# A nanobody against the helix and strand face of a Dabb protein

A glutamate on a beta strand was the landmark of this site, sitting among hydrophobic side chains next to a helical surface. The target was a Dabb family protein from Burkholderiaceae, possibly a single domain of it, and the binder was a 113-residue nanobody. All structures and binding effects described here were inferred by computation, and none was observed experimentally.

Target: MYLHIVMMAFNKEISPSLRTQFEKWFQNTARDCDGVERFDFVDNQSRTSASYSHALVSVFSSKQALDAYRASAAHSKMMAELGYYIKEIAVLDTDLEQHCRL

Starting nanobody: DVQLQASGGGSVQAGGSLRLSCVASQNLSPNILAGWYRQVPGSQRERVALIAGSDSRYAGSVEGRFTISRDNAKNSIYLQMNNLKPEDSAVYYCRAFQDGSYWGQGTQVTVSS

Predicted structure:
């Protein structure tokens, strides 16, 4: 299982209608990708780093599945649209199988 | 880290053209989001043009006049600016999103009446 988290800060406040548009873009991007185990657009409810108001939280069956997702035409189109609203991003990519068991 | 070097700014009369170049210090993935922003003193940087893979988007004020492109073999992103207007005068910055967000140094564009 390969974890892909993208924290997003936006250059404007995200209205409910704009949030719905973002969800549609993300859903369209993930729809035809194999190996997507989890794919959620979520609010950041933490007080720390609150400028990163939203995140994509995703899990792929493998790094190859994540790489195929990132290389897709649907992903490029989504990034060009969403990028209009992005102020900043922070990305965590990690292999869940190699990390400590707590 | 990715370092971005922006160049190609200068002075031009209204109606003229300039081509901006942005060269990355290391290979950028072909489908990453990249673009050009501009800033006048006292304002925030504003988006001018973005590219991801073969898809591009433009600010309404430059659409039809500016063209963003990339050359993956040269690790470069370009902004062709045609029919320049005085209101296009700004410092132009390139930006790339690869595992993080990176800015180039600015290049000044000055368009005189």
């Amino acid at each position: 299982m390969y974890l892909h988290i993208v924290m997003m800060a936006f250059n404007k406040e995200i209205s409910p209608s704009l949030r719905t548009q973002f969800e549609k873009w993300f859903q369209n991007t993930a729809r035809d990708c194999d190996g997507v185990e989890r794919f959620d657009f979520v609010d950041n409810q933490s007080r720390t780093s609150a400028s990163y108001s939203h995140a994509l939280v995703s899990v792929f069956s493998s790094k190859q599945a994540l790489d195929a997702y990132r290389a897709s035409a649907a992903h490029s189109k989504m990034m060009a649209e969403l990028g209009y609203y992005i102020k900043e991003i922070a990305v965590l990519d990690t292999d869940l199988e190699q990390h400590c068991r707590l | 880290d990715v370092q971005l070097q922006a160049s190609g700014g200068g002075s031009v009369q209204a109606g003229g053209s300039l081509r901006l170049s942005c060269v990355a210090s290391q290979n950028l993935s072909p489908n990453i989001l990249a673009g050009w922003y501009r800033q006048v003193p006292g304002s925030q940087r504003e988006r001018v043009a973005l590219i991801a893979g073969s898809d591009s988007r433009y600010a309404g004020s430059v659409e039809g006049r500016f063209t963003i492109s990339r050359d993956n073999a040269k690790n470069s992103i370009y902004l062709q600016m045609n029919n320049l207007k005085p209101e296009d005068s700004a410092v132009y910055y390139c930006r790339a999103f690869q595992d993080g967000s990176y800015w180039g140094q600015g290049t000044q564009v000055t368009v005189s009446s």

Numbering is sequential along each chain, with no antibody scheme, and mutations always refer to the binder. In the starting model, CDR1, CDR2 and framework residue R47 lay against the target's helical surface, from A71 to Y84. CDR3 followed the strand, where binder R95 formed a salt bridge with that glutamate, E88, and F97 rested on target I86 and I89. Each round was built on the best design so far, the incumbent, and compared with it.

## CDR1 and CDR2 along the helical surface

Round 1 tested L33Y+A52L, and predicted affinity fell. In CDR1, L33 had rested on target M79, while A52 in CDR2 had fitted against target S76 and A80. The variant could not be placed reliably. Both replacements were larger, so crowding was a plausible cause, although neither could be singled out.

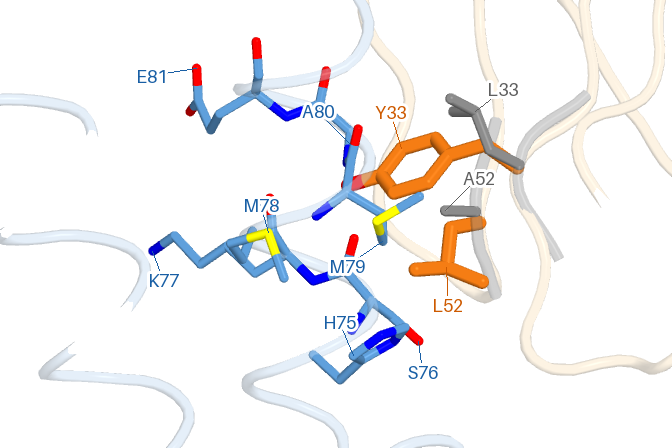
L33Y+A52L laid onto the earlier pose near target S76, M79 and A80, with old side chains gray, new ones orange and target residues blue. Each close-up shows one of several predicted models, with close polar atoms joined by dashes; only those that persist from model to model count as bonds in the text.

In round 2, R57S+S101K was predicted to weaken binding. R57 in CDR2 had formed a salt bridge with target E81, and S101 in CDR3 had hydrogen-bonded to target E88. No dependable pose emerged. Serine was too short and uncharged to replace the bridge, and lysine, despite complementing E88 in charge, may have been too long.

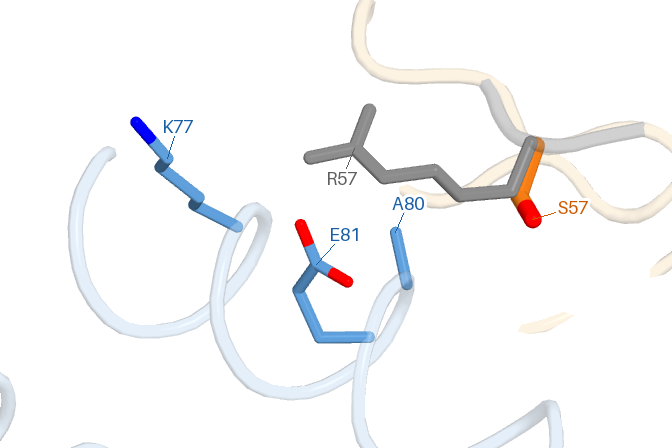
R57S laid onto the earlier pose, with target K77, A80 and E81.

Round 3, S29P+G53D, was disfavored by the calculation. S29 in CDR1 had made no lasting contact, and G53 in CDR2 had only grazed target S76. The variant's placement was uncertain, and such sparse contacts explained little. Proline and the loss of glycine could each have restricted a loop's shape.

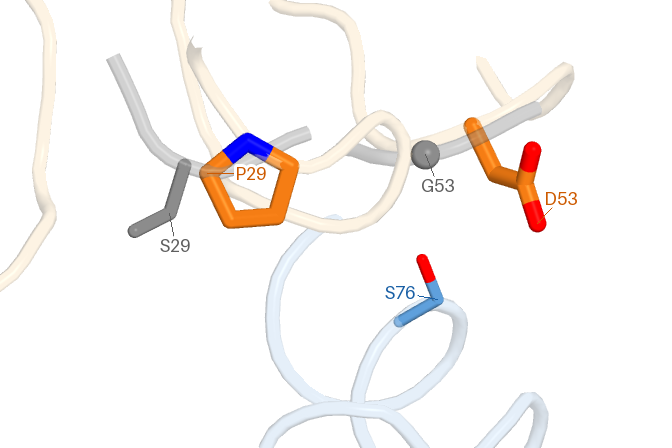
S29P+G53D, with target S76.

## CDR3 on the strand and the neighboring loops

With S56T+Q98L in round 4, predicted affinity rose. Position 56 in CDR2 made no steady contact as either residue. Q98 in CDR3 had made none either, whereas leucine brushed target I89 and V91, a reasonable hydrophobic match. Binder D99 also lost its close approach to the like-charged target D93. Either effect might have helped, but the mutations were not separated. Both were carried into the new incumbent.

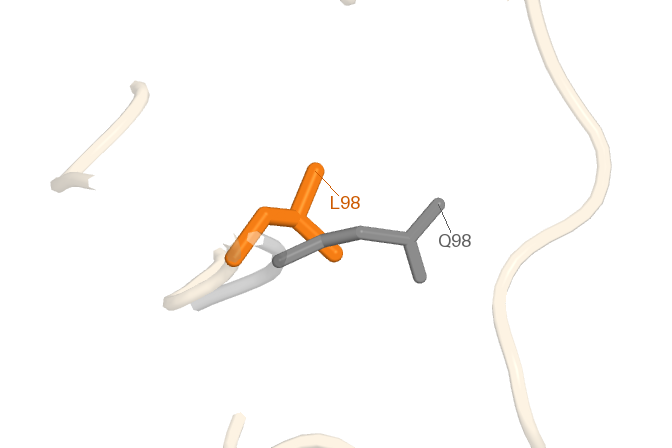
Q98L, with no target residue near enough to be drawn.

Round 5 introduced D55E+S101H, and predicted affinity decreased sharply. D55 in CDR2 had leaned on target K77, and S101 only lightly touched target E88 and I89 in this incumbent. The model found no convincing arrangement for the variant. The negative charge at 55 was preserved, which suggested that added size at one or both positions was the difficulty.

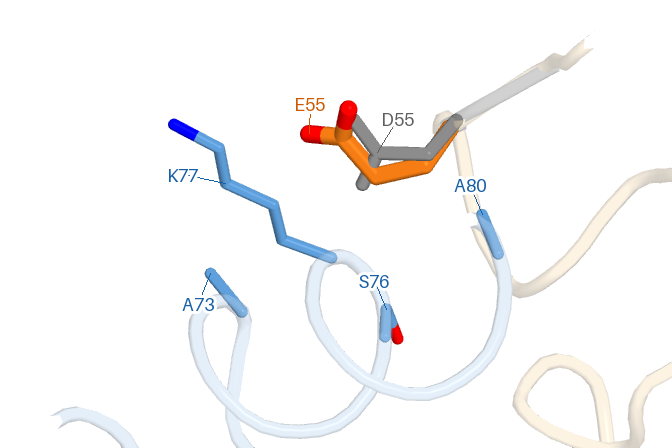
D55E, with target A73, S76, K77 and A80.

N31G+S101R, in round 6, was predicted to bind far worse. N31 in CDR1 had lain against target A71 and hydrogen-bonded to target S76. Glycine removed that side chain, while arginine put a long one where serine had skimmed the strand. Without a trustworthy pose, the two effects could not be told apart.

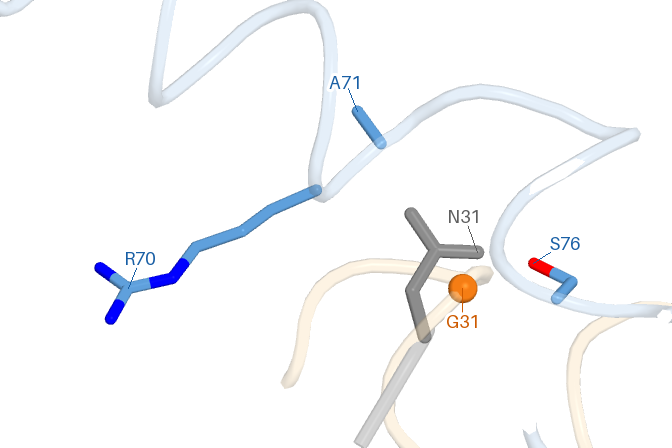
N31G, with target R70, A71 and S76.

In round 7, G100K+S101R was strongly disfavored by the calculation. These CDR3 neighbors had made only glancing contacts, G100 with target I89 and S101 with target E88 and I89. The variant had no well-defined position on the target. Adding positive charge near E88 was evidently not sufficient for a good fit.

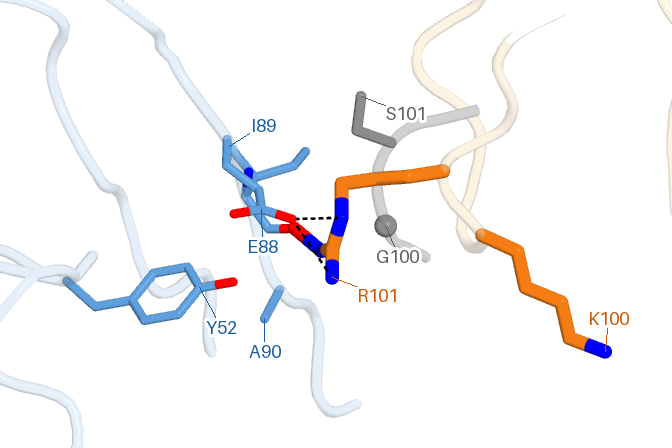
G100K+S101R, with target Y52, E88, I89 and A90.

Round 8 paired F97Y+S101P, and predicted affinity fell steeply. F97 had sat on target I86 and I89, a nonpolar surface where a tyrosine hydroxyl might have lacked a partner. Proline at 101 removed a backbone NH and constrained the loop beside the strand. Either could have accounted for the failure to find a reliable pose.

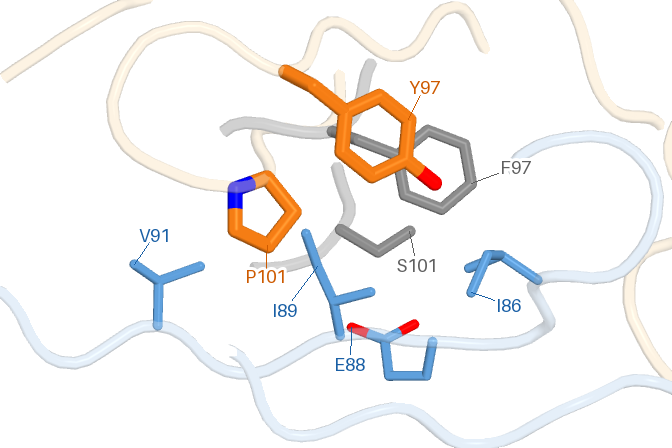
F97Y+S101P, with target I86, E88, I89 and V91.

L33S+D99T, tested in round 9, was predicted to weaken binding greatly. L33 had covered target M79 and G83, and D99 in CDR3 had just reached target A90 and V91. The resulting complex was too uncertain to read. Serine would have supplied much less hydrophobic surface, though the threonine may also have contributed.

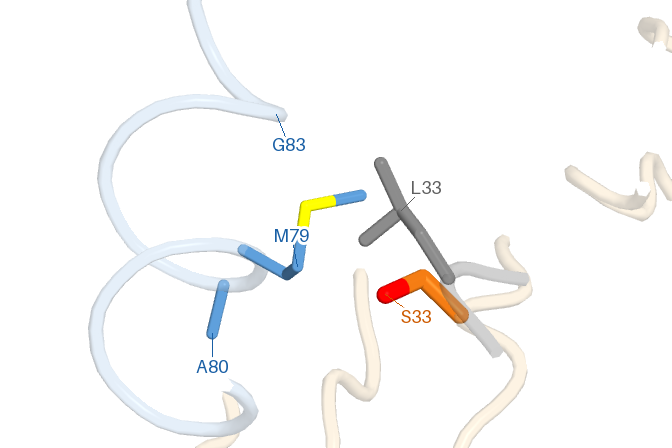
L33S laid onto the earlier pose, with target M79, A80 and G83.

## The CDR1 patch and the strand edge

Round 10 brought N31Y+G100R, and predicted affinity increased substantially. Tyrosine gave up the asparagine's hydrogen bond to target S76 but lay against target R70 as well as A71, plausibly because a broad ring suits the flat face of an arginine. R100 lightly touched target E88 and I89, where glycine had reached only I89.

CDR2 contacts shifted too. Binder D55 gained contact with target S76, and A52 left target A80. Binder R57 traded its packing against target E81 for a hydrogen bond to that residue's backbone and contact with target Y84. The gain could not be assigned to either mutation alone, and both entered the incumbent.

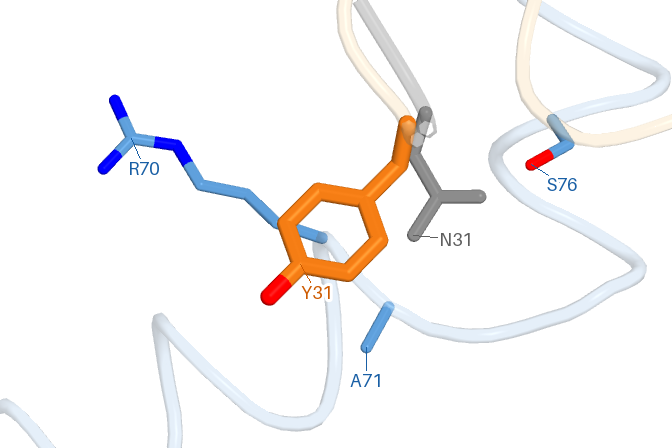
N31Y, with target R70, A71 and S76.

In round 11, L33E alone was predicted to bind much worse. Leucine had rested on target M79, and with glutamate no credible pose remained. Placing a charge against methionine was probably costly. Together with the earlier tyrosine and serine variants, this suggested a preference for a medium-sized aliphatic side chain.

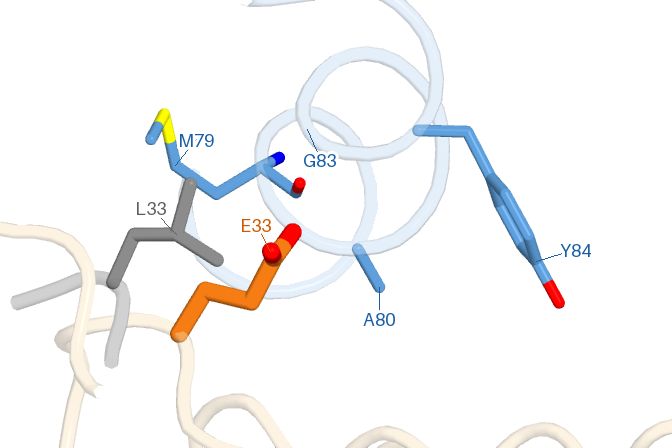
L33E, with target M79, A80, G83 and Y84.

Round 12 made the single mutation D99N, and predicted affinity fell markedly. D99 in this incumbent formed a backbone-to-backbone hydrogen bond with target V91, and asparagine kept it. The contacts therefore did not explain the result, although the main chemical difference was the missing negative charge.

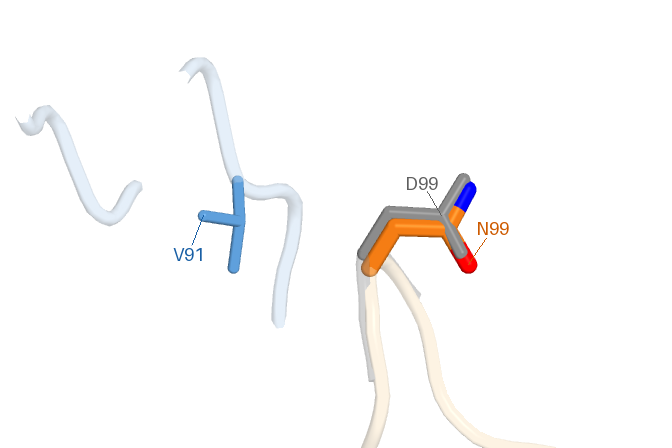
D99N, with target V91.

The calculation heavily disfavored L50N+S101R in round 13. L50 in CDR2 had lain over target G83, and S101 had been hydrogen-bonding to target E88 through both backbone and side chain. The variant could not be positioned with confidence. A polar amide may have been a poor cover for the helix, and arginine at 101 again accompanied a loss without being tested alone.

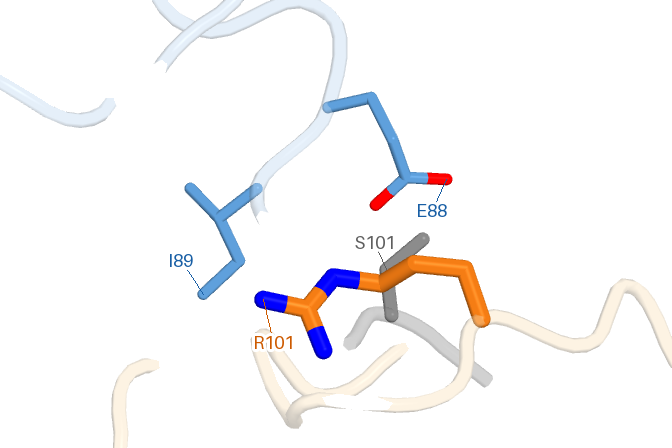
S101R laid onto the earlier pose, with target E88 and I89.

## Around target S76 and E88

D55A, in round 14, was predicted to strengthen binding. Aspartate had touched target S76 and K77 and hydrogen-bonded to the K77 backbone. Alanine kept only the S76 contact, while binder R57 regained its packing against target E81. The aspartate's interactions may not have repaid the cost of partly burying a charge. D55A joined the incumbent.

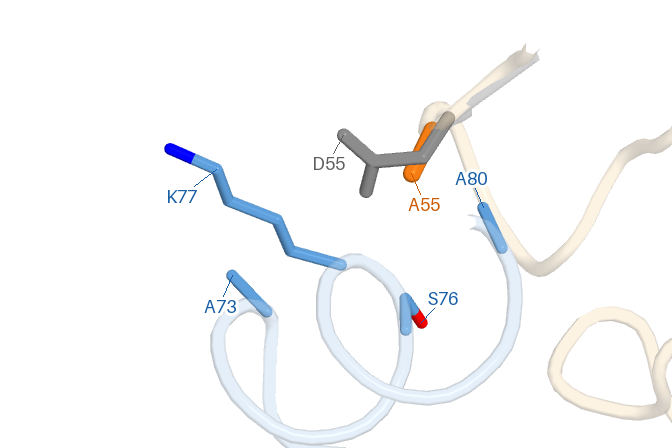
D55A, with target A73, S76, K77 and A80.

Round 15 tested A52S+G53D, and predicted affinity decreased. Serine kept alanine's contact with target S76 and added a backbone hydrogen bond to it, while D53 grazed S76 just as glycine had. Neither position lost a contact, so the cause was not apparent. G53D had also been part of the disfavored pair in round 3.

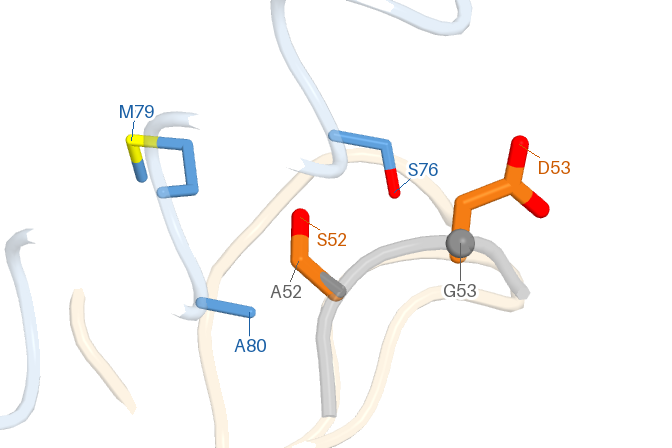
A52S+G53D, with target S76, M79 and A80.

With A52S+S101G in round 16, predicted affinity was essentially unchanged. S52 lay against target S76 as alanine had. G101 lost the serine's side-chain hydrogen bond to target E88 but retained the backbone one. The incumbent was kept.

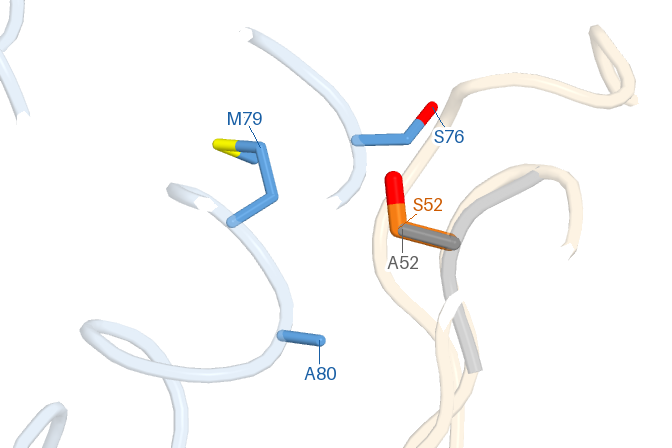
A52S, with target S76, M79 and A80.

Round 17 isolated A52S, and predicted affinity held level, so the mutation was not adopted. Serine again took over alanine's contact with target S76, suggesting that either small residue fitted. This pointed to G53D as the likelier cause of the loss in round 15, perhaps because the loop needed glycine's flexibility.

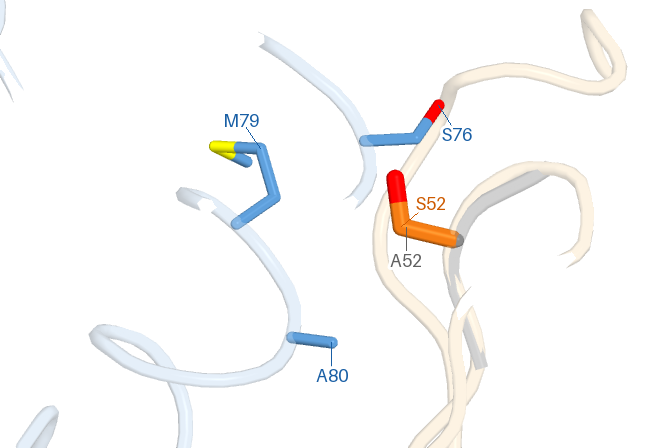
A52S as a single mutation, with target S76, M79 and A80.

In round 18, S101G alone was neither favored nor disfavored to any clear degree. The backbone hydrogen bond to target E88 persisted, while the side-chain bond and binder R57's packing against target E81 were lost. The serine hydroxyl thus appeared dispensable, and the incumbent stood.

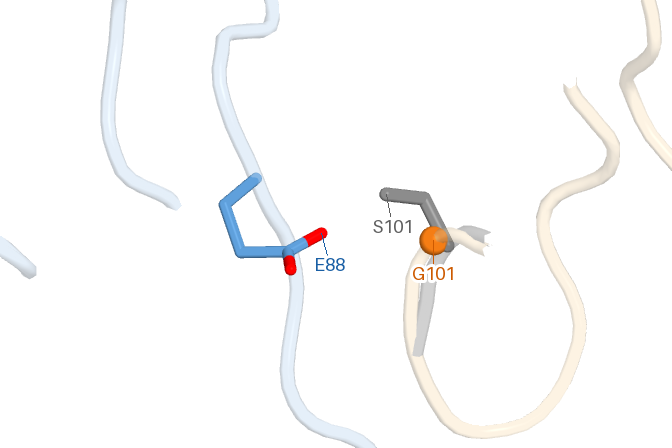
S101G, with target E88.

## What the target asked of a binder

The best design was the incumbent from round 14, carrying N31Y+D55A+S56T+Q98L+G100R. It had a confidently modelled interface and was predicted to bind far better than the start.

Final nanobody: DVQLQASGGGSVQAGGSLRLSCVASQNLSPYILAGWYRQVPGSQRERVALIAGSATRYAGSVEGRFTISRDNAKNSIYLQMNNLKPEDSAVYYCRAFLDRSYWGQGTQVTVSS

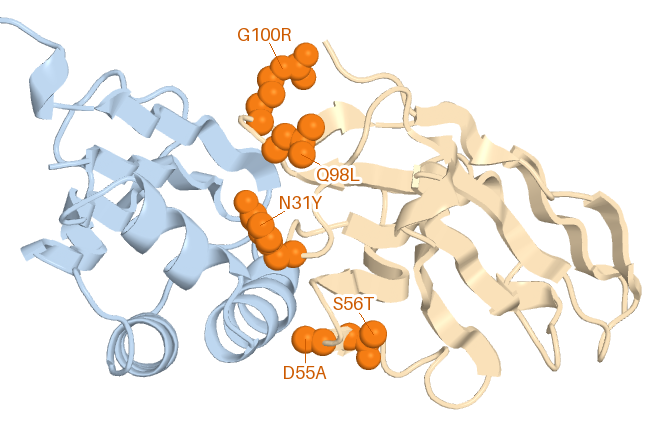
The final complex, with the target pale blue, the binder pale orange and side chains that differ from the start as orange spheres.

On the helical surface, the predictions favored leucine at binder position 33 against target M79 and small side chains at 52 and 55 against target S76. Tyrosine at 31, over target R70 and A71, was favored together with R100. Binder L50 covered target G83 and Y84, R47 also engaged Y84, and R57 formed a salt bridge with target E81.

Along the strand, the favored design kept binder R95 paired with target E88 and bonded to the K87 backbone, with F97 on target I86 and I89. Backbone hydrogen bonds joined binder 99 to target V91 and binder 101 to target E88. Aspartate was preferred at 99, and either serine or glycine served at 101. The roles of R47 and R95 rested on modelled contacts alone, since neither was mutated.

The clearest changes to avoid, by these predictions, were glutamate at 33 and asparagine at 99. Aspartate at 53 and large side chains or proline at 101 were also consistently disfavored, though only ever in paired mutations.